Client: Which surface of the target, a bacterial DUF433 domain-containing protein, does this nanobody cover?

Target sequence: MSISIVAEPAPLTVDADGVIRVGGTRVTLDTIVAAFLDGATAEEIAQQYPSLDLADIYAAISYYLRHRPEVEAYLQQRRRLAEEVRRENERRFAPHGVRARLLARRQRRG

Starting nanobody: QVQLQESGGGLVQAGGSLRLSCAASGSDISNLLAGWYRQAPGKQREFVAISSTTFALYAGSVKGRFTISRDNAKNTVYLQMNSLEPEDTAVYYCNVFKGDENYWGQGTQVTVSA

Co-folded model of the target and the binder:
């Protein structure tokens, strides 16, 4: 038997809201990429998210590194769309939205 | 600035097909994230499909029935919609993401009758 070199699909799926999730879990690609960019190793990410298979974490990181501009654009777009939804919800439930914005400002230095 | 114009919407019977087009002007969209969203009456706008140079993603409800594609020479994004169902009835919006901003077309109505 010889080893066949074939392309394996990335372990990434898209849910009904357009969110990319990893390894058949609820963990998002955004979560993996953010942790990686903060300096976490795949092994450290696996410890934080026990539902993830280490191989899937490495595959997600590899996919990001091979498609960096496109994945970054996707993640930025999702952030902007999510912010727009959050602003709409805050308009409907103003007390919660005001509190969230105040807490966010307290988290920033200054 | 990106300007987007959708076309190809209309009335179709369940099981039918439509092809939506989104012609972009003001910027080359070949290397930009582009896609389709839809909004049914009384609902939030929802994701349908998104395309980049290296991947395409689909909402689970349309996967296998809808196909996003591009013609970079025409600066146009397409959505081929097959096996249409009444639940696909919505205004369909083209979207392009450039410069940390989302650009949207005016929308094209798709109505699927039983």

Consultant: Mostly a helical face running from target E70 to L81, plus a neighbouring patch around V14, G18 and I20. The nanobody covers it with all three CDRs and some framework residues. Numbering is sequential along each chain, with no antibody scheme. Every structure and every change in binding here is a computed prediction, unconfirmed by measurement.

Client: What happens with T54V and F55I together in the nanobody?

Consultant: The pair is predicted to be tolerated, with essentially no change. Both CDR2 positions rest against target E70 before and after, so neither the hydroxyl nor the ring seems essential here. Binder F47 gains a backbone hydrogen bond to target A16, while binder Y37 loses target L81. The starting design remains the current lead.

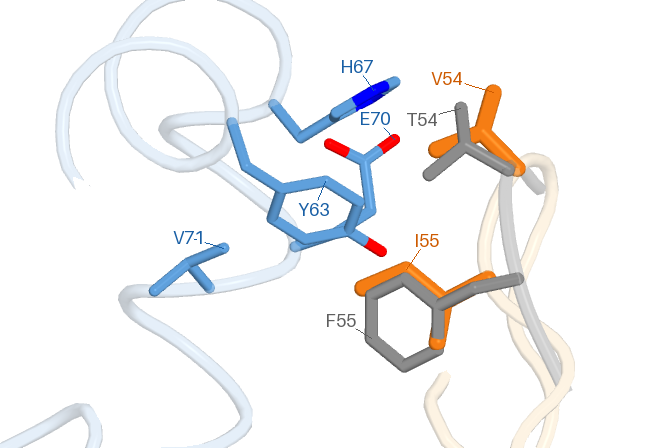
T54V and F55I near target Y63, H67, E70 and V71, with old side chains gray, new ones orange and target residues blue. Only one of the repeated predictions is pictured each time, with dashes for its possible hydrogen bonds; a bond that most other predictions lack is treated as absent in the text.

Client: How about L33S with L57Y?

Consultant: Predicted binding is much weaker. Binder L33, in CDR1, lies against target A73, Y74 and Q77, and L57, in CDR2, against V14, I20 and Y74. This candidate cannot be placed reliably on the target. Serine removes nonpolar surface and tyrosine adds bulk, but either could be responsible.

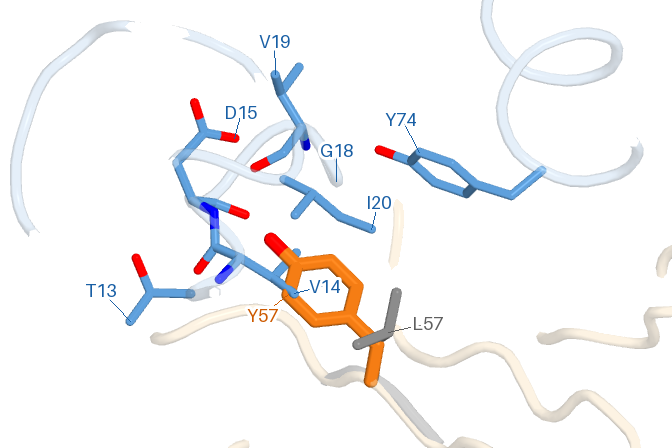
L57Y overlaid on the current lead's pose, near target V14, I20 and Y74.

Client: And N95K?

Consultant: That mutation is predicted to be severely damaging. Binder N95, in CDR3, hydrogen bonds to target Q77, and with lysine no dependable binding arrangement emerges. A long, charged side chain probably cannot reproduce the short amide's geometry.

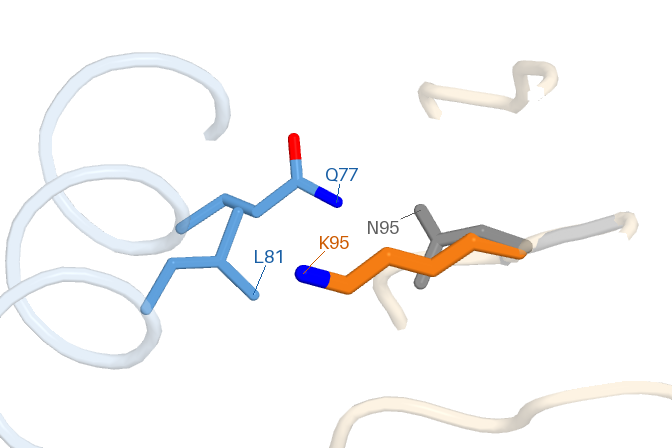
N95K overlaid on the current lead's pose, near target Q77 and L81.

Client: What does N95G do alongside F97W?

Consultant: It gives far weaker predicted binding, with no trustworthy model of the complex. Glycine removes the amide that bonds to target Q77. Tryptophan enlarges the CDR3 ring that lies across target Q76, Q77 and R80. This candidate cannot separate the two effects.

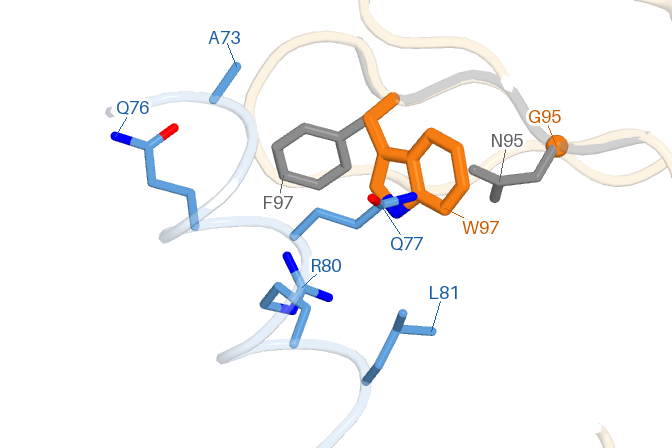
N95G and F97W overlaid on the current lead's pose, near target Q76, Q77 and R80.

Client: How does L33F fare?

Consultant: Predicted binding is weaker. The phenylalanine keeps leucine's contacts with target A73 and Y74, but touches E70 in place of Q77. Both side chains are hydrophobic, so I infer that shape matters, with branched leucine fitting this stretch of helix better than a flat ring.

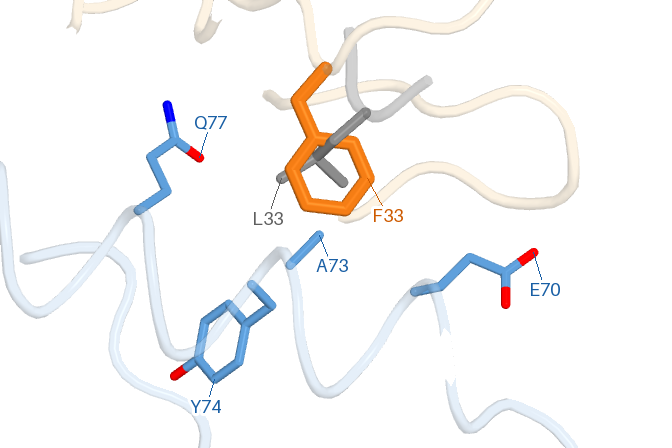
L33F beside target E70, A73, Y74 and Q77.

Client: Suppose S52A is combined with N95K?

Consultant: The combination is predicted to be highly damaging, and its position on the target is uncertain. Binder S52, in CDR2, sits against target E70, while N95 bonds to Q77. N95K alone already has this effect, so we learn little about alanine at 52.

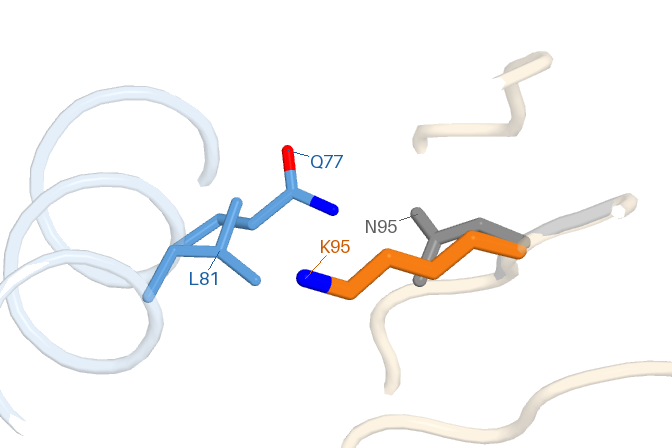
N95K overlaid on the current lead's pose, beside target Q77 and L81.

Client: What about N102T?

Consultant: Predicted binding becomes far weaker. Binder N102, in CDR3, hydrogen bonds to target Q77 and leans on L81, whereas the threonine candidate finds no convincing fit. Threonine is also polar, but it branches close to the backbone and may lack the reach for both roles.

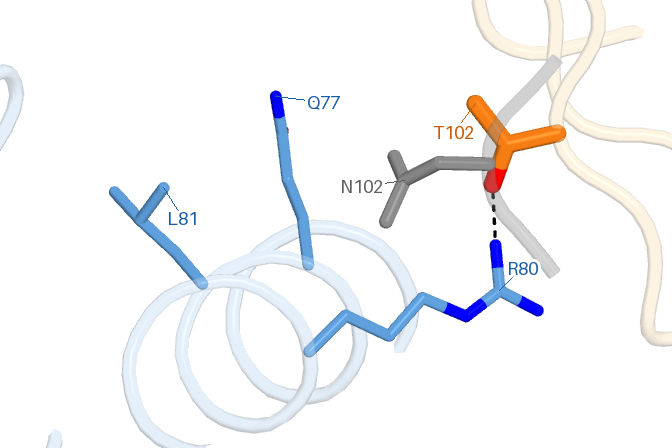
N102T near target Q77, R80 and L81.

Client: And N95L?

Consultant: It is predicted to be very damaging, leaving the complex poorly defined. Leucine is close to asparagine in size and shape, but its side chain cannot hydrogen bond to target Q77. That suggests this position needs the amide's chemistry as well as its dimensions.

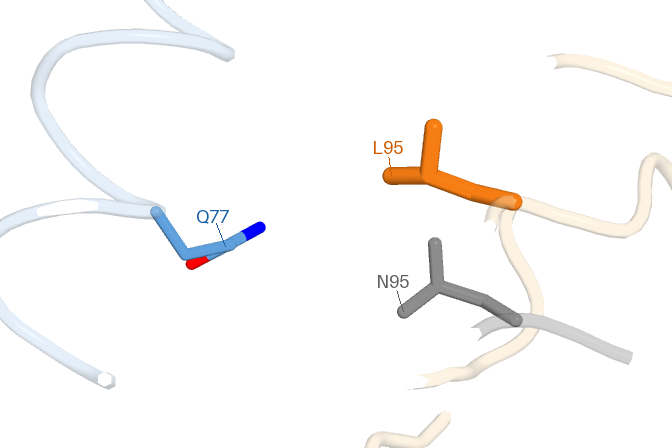
N95L next to target Q77.

Client: What does F97W do alone?

Consultant: Predicted binding is much weaker here too. Phenylalanine's contacts with target Q76, Q77 and R80 give way to no reliable arrangement, even with binder N95 intact. Being aromatic is apparently not enough, and the larger double ring may not fit.

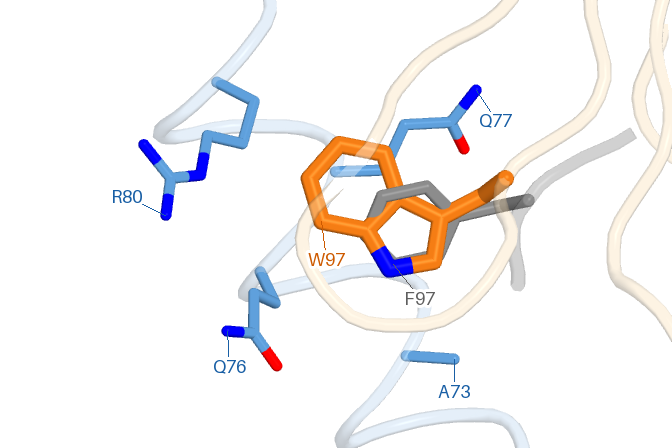
F97W near target A73, Q76, Q77 and R80.

Client: How about L33Y?

Consultant: The mutation is predicted to be severely damaging, more so than L33F. Leucine nestles against target A73, Y74 and Q77, but the tyrosine candidate has no credible placement. Its hydroxyl probably adds length and polarity where a ring already fits poorly.

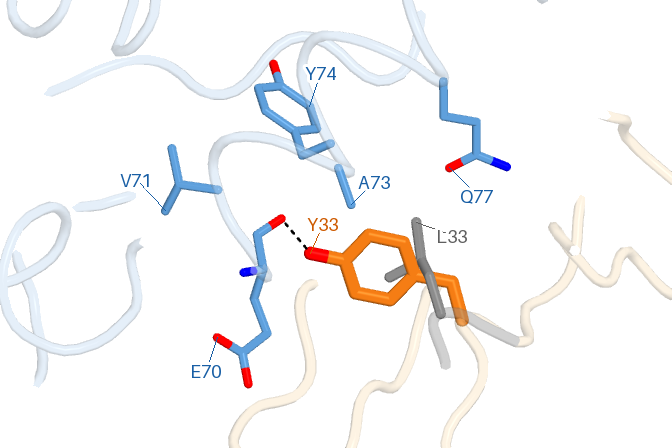
L33Y near target E70, A73, Y74 and Q77.

Client: And F97Q?

Consultant: Far weaker binding is predicted, with no clear docking position. Target Q76, Q77 and R80 are polar, so glutamine might seem a natural partner. However, their side chains include nonpolar carbon stretches, which a flat phenyl ring probably covers better than a flexible amide does.

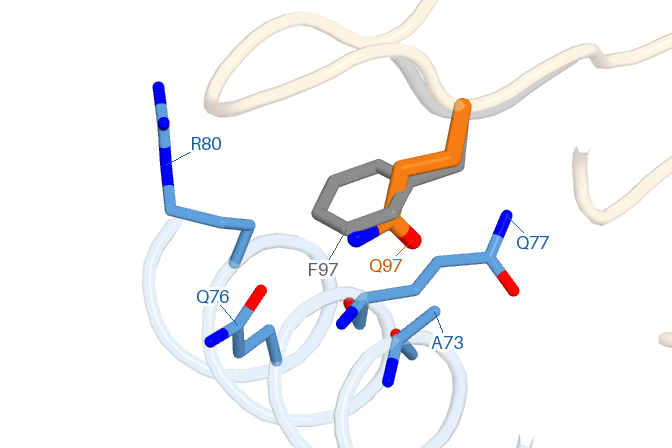
F97Q overlaid on the current lead's pose, near target Q76, Q77 and R80.

Client: What follows from N102L?

Consultant: Weaker predicted binding. Leucine keeps the contact with target L81 and adds R80, but cannot make asparagine's hydrogen bond to Q77. Binder N95 also loses its bond to Q77, and F97 loses R80. Binder Y37 gains a bond to Q77, which apparently does not make up for the disturbed polar network.

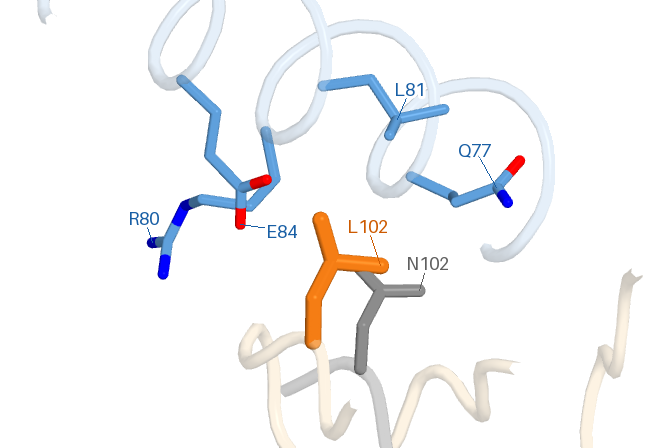
N102L among target Q77, R80, L81 and E84.

Client: What about T53N with D100N?

Consultant: This pair is predicted to be advantageous, and it becomes the current lead. In CDR3, D100 only grazes target Q76 and R80, whereas N100 forms a hydrogen bond with R80 involving the backbone. In CDR2, T53's hydrogen bond to target E70 disappears, and N53 has no consistent partner. Binder F47 gains the backbone bond to target A16 and Y37 loses L81, shifts also seen in the tolerated candidate. The new bond to R80 may explain the gain, but neither mutation is isolated.

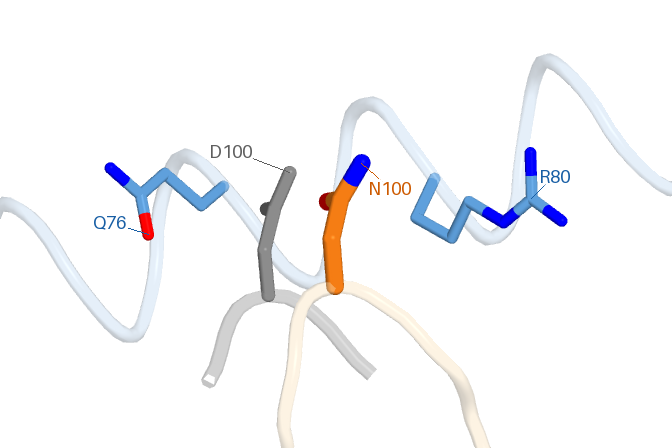
D100N beside target Q76 and R80.

Client: On that new lead, what does F97N do?

Consultant: Predicted binding is much weaker. The ring spanning target Q76, Q77 and R80 is gone, and the nanobody can no longer be positioned with confidence. A small amide probably covers too little of that surface.

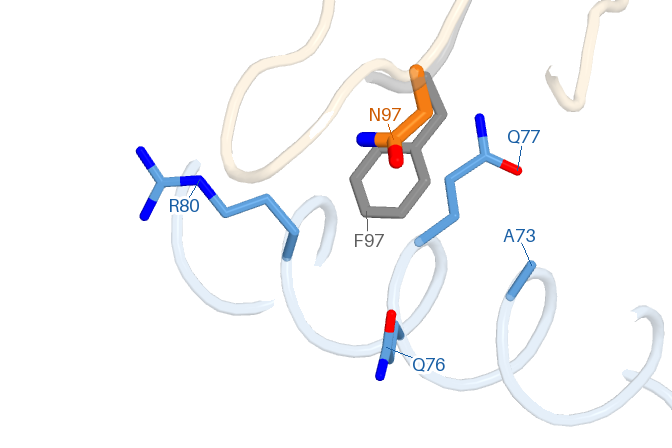
F97N overlaid on the current lead's pose, near target Q76, Q77 and R80.

Client: And E101W?

Consultant: It is predicted to be damaging. Binder E101, in CDR3, forms a salt bridge with target R80, though it also sits near the like-charged E84. Tryptophan removes both charge interactions and simply lies against R80. The salt bridge seems to be worth more than the repulsion costs.

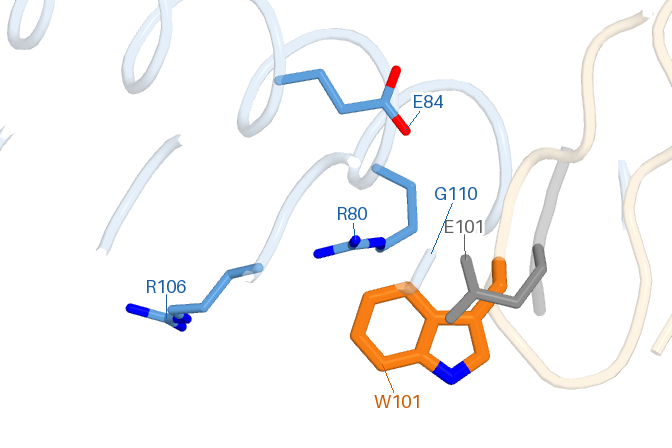
E101W with target R80 and E84 among the residues drawn.

Client: How does F55Y fare?

Consultant: With tyrosine, predicted binding is weaker. Either ring rests against target E70, so the contacts do not explain the loss. Since isoleucine is tolerated alongside T54V, the position may simply prefer a nonpolar side chain.

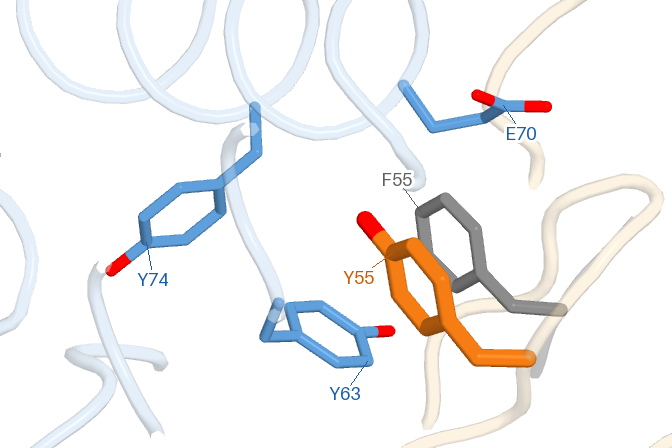
F55Y near target Y63, E70 and Y74.

Client: What if F55H and N102H come together?

Consultant: They are predicted to be highly damaging, and no dependable complex results. One histidine replaces the nonpolar ring against target E70, and the other replaces the amide meeting Q77 and L81. Both positions are sensitive on their own, so neither can be singled out.

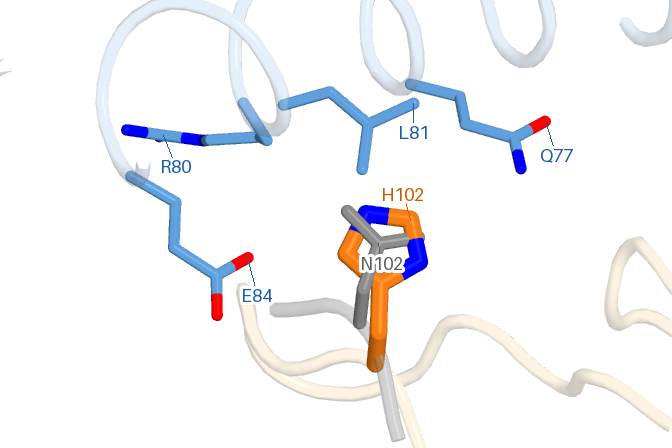
N102H near target Q77, R80, L81 and E84.

Client: And F97Q, now that the current lead carries T53N and D100N?

Consultant: Predicted binding is again far weaker, with the nanobody's placement unresolved. Those mutations apparently cannot compensate for losing the phenyl ring over target Q76, Q77 and R80.

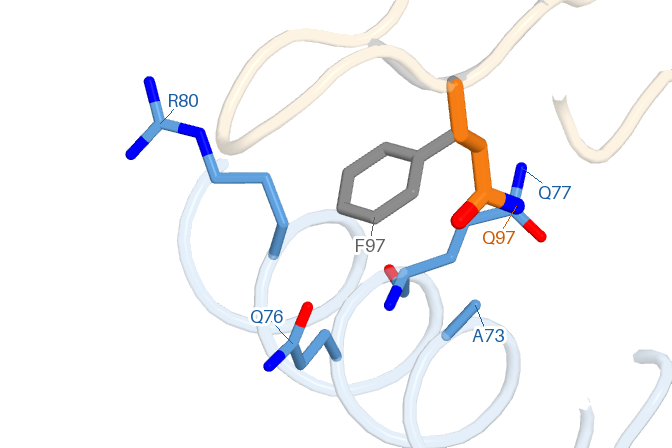
F97Q overlaid on the current lead's pose, beside target A73, Q76, Q77 and R80.

Client: What does S52L do?

Consultant: Predicted binding is stronger, and this candidate becomes the current lead. Serine by now only brushes target E70, whereas leucine settles against it, probably covering the glutamate's carbon stem. Binder N53 now also contacts and hydrogen bonds to E70, while T54 loses a hydrogen bond to it. The gain may reflect both the added packing and this local rearrangement.

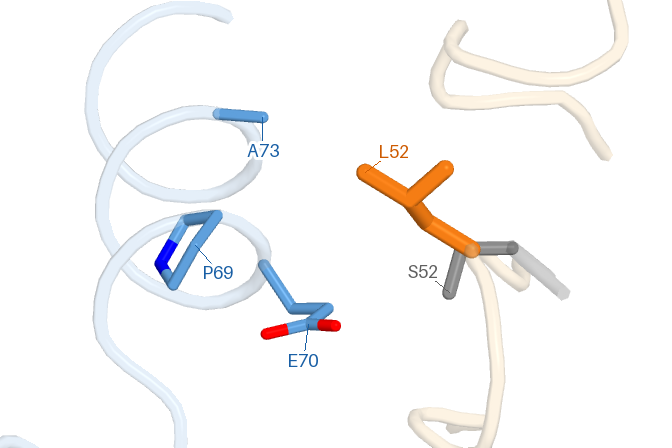
S52L beside target P69, E70 and A73.

Client: Which design is best overall?

Consultant: The one carrying S52L, T53N and D100N. Its predicted binding is much stronger than the starting design's, although the modelled interface is only moderately confident.

Final nanobody: QVQLQESGGGLVQAGGSLRLSCAASGSDISNLLAGWYRQAPGKQREFVAISLNTFALYAGSVKGRFTISRDNAKNTVYLQMNSLEPEDTAVYYCNVFKGNENYWGQGTQVTVSA

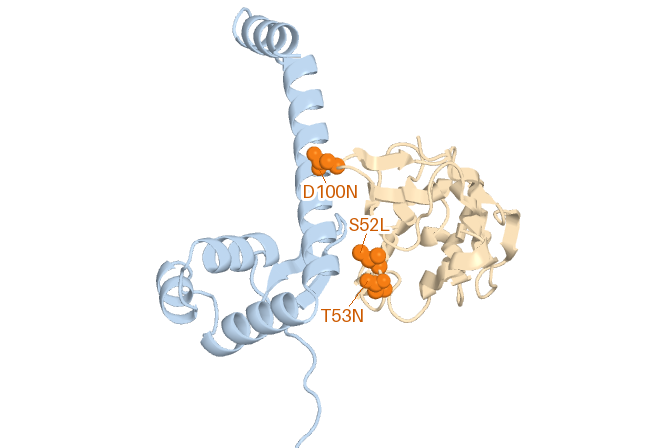
The final complex, with the target pale blue, the binder pale orange and the side chains at S52L, T53N and D100N as orange spheres.

Client: So what does this target want from a binder?

Consultant: The predictions favor short amides around target Q77, supplied by binder N95 and N102, with N102 also meeting L81 and E84 in the final model. They favor phenylalanine at 97 across Q76, Q77 and R80, and an acidic residue at 101 to pair with R80. Binder N100 adds hydrogen bonds to Q76 and R80, though its benefit is seen only together with T53N.

Around target E70 and Y74, they favor nonpolar side chains: leucine at 33 and 52 and phenylalanine at 55, with N53 bonding to E70. Binder F47 and L57 cover the patch around target V14, but neither is varied alone.

The changes they disfavor are rings at 33, tyrosine at 55, tryptophan or amides at 97, tryptophan at 101, and every tested replacement of the asparagines at 95 and 102.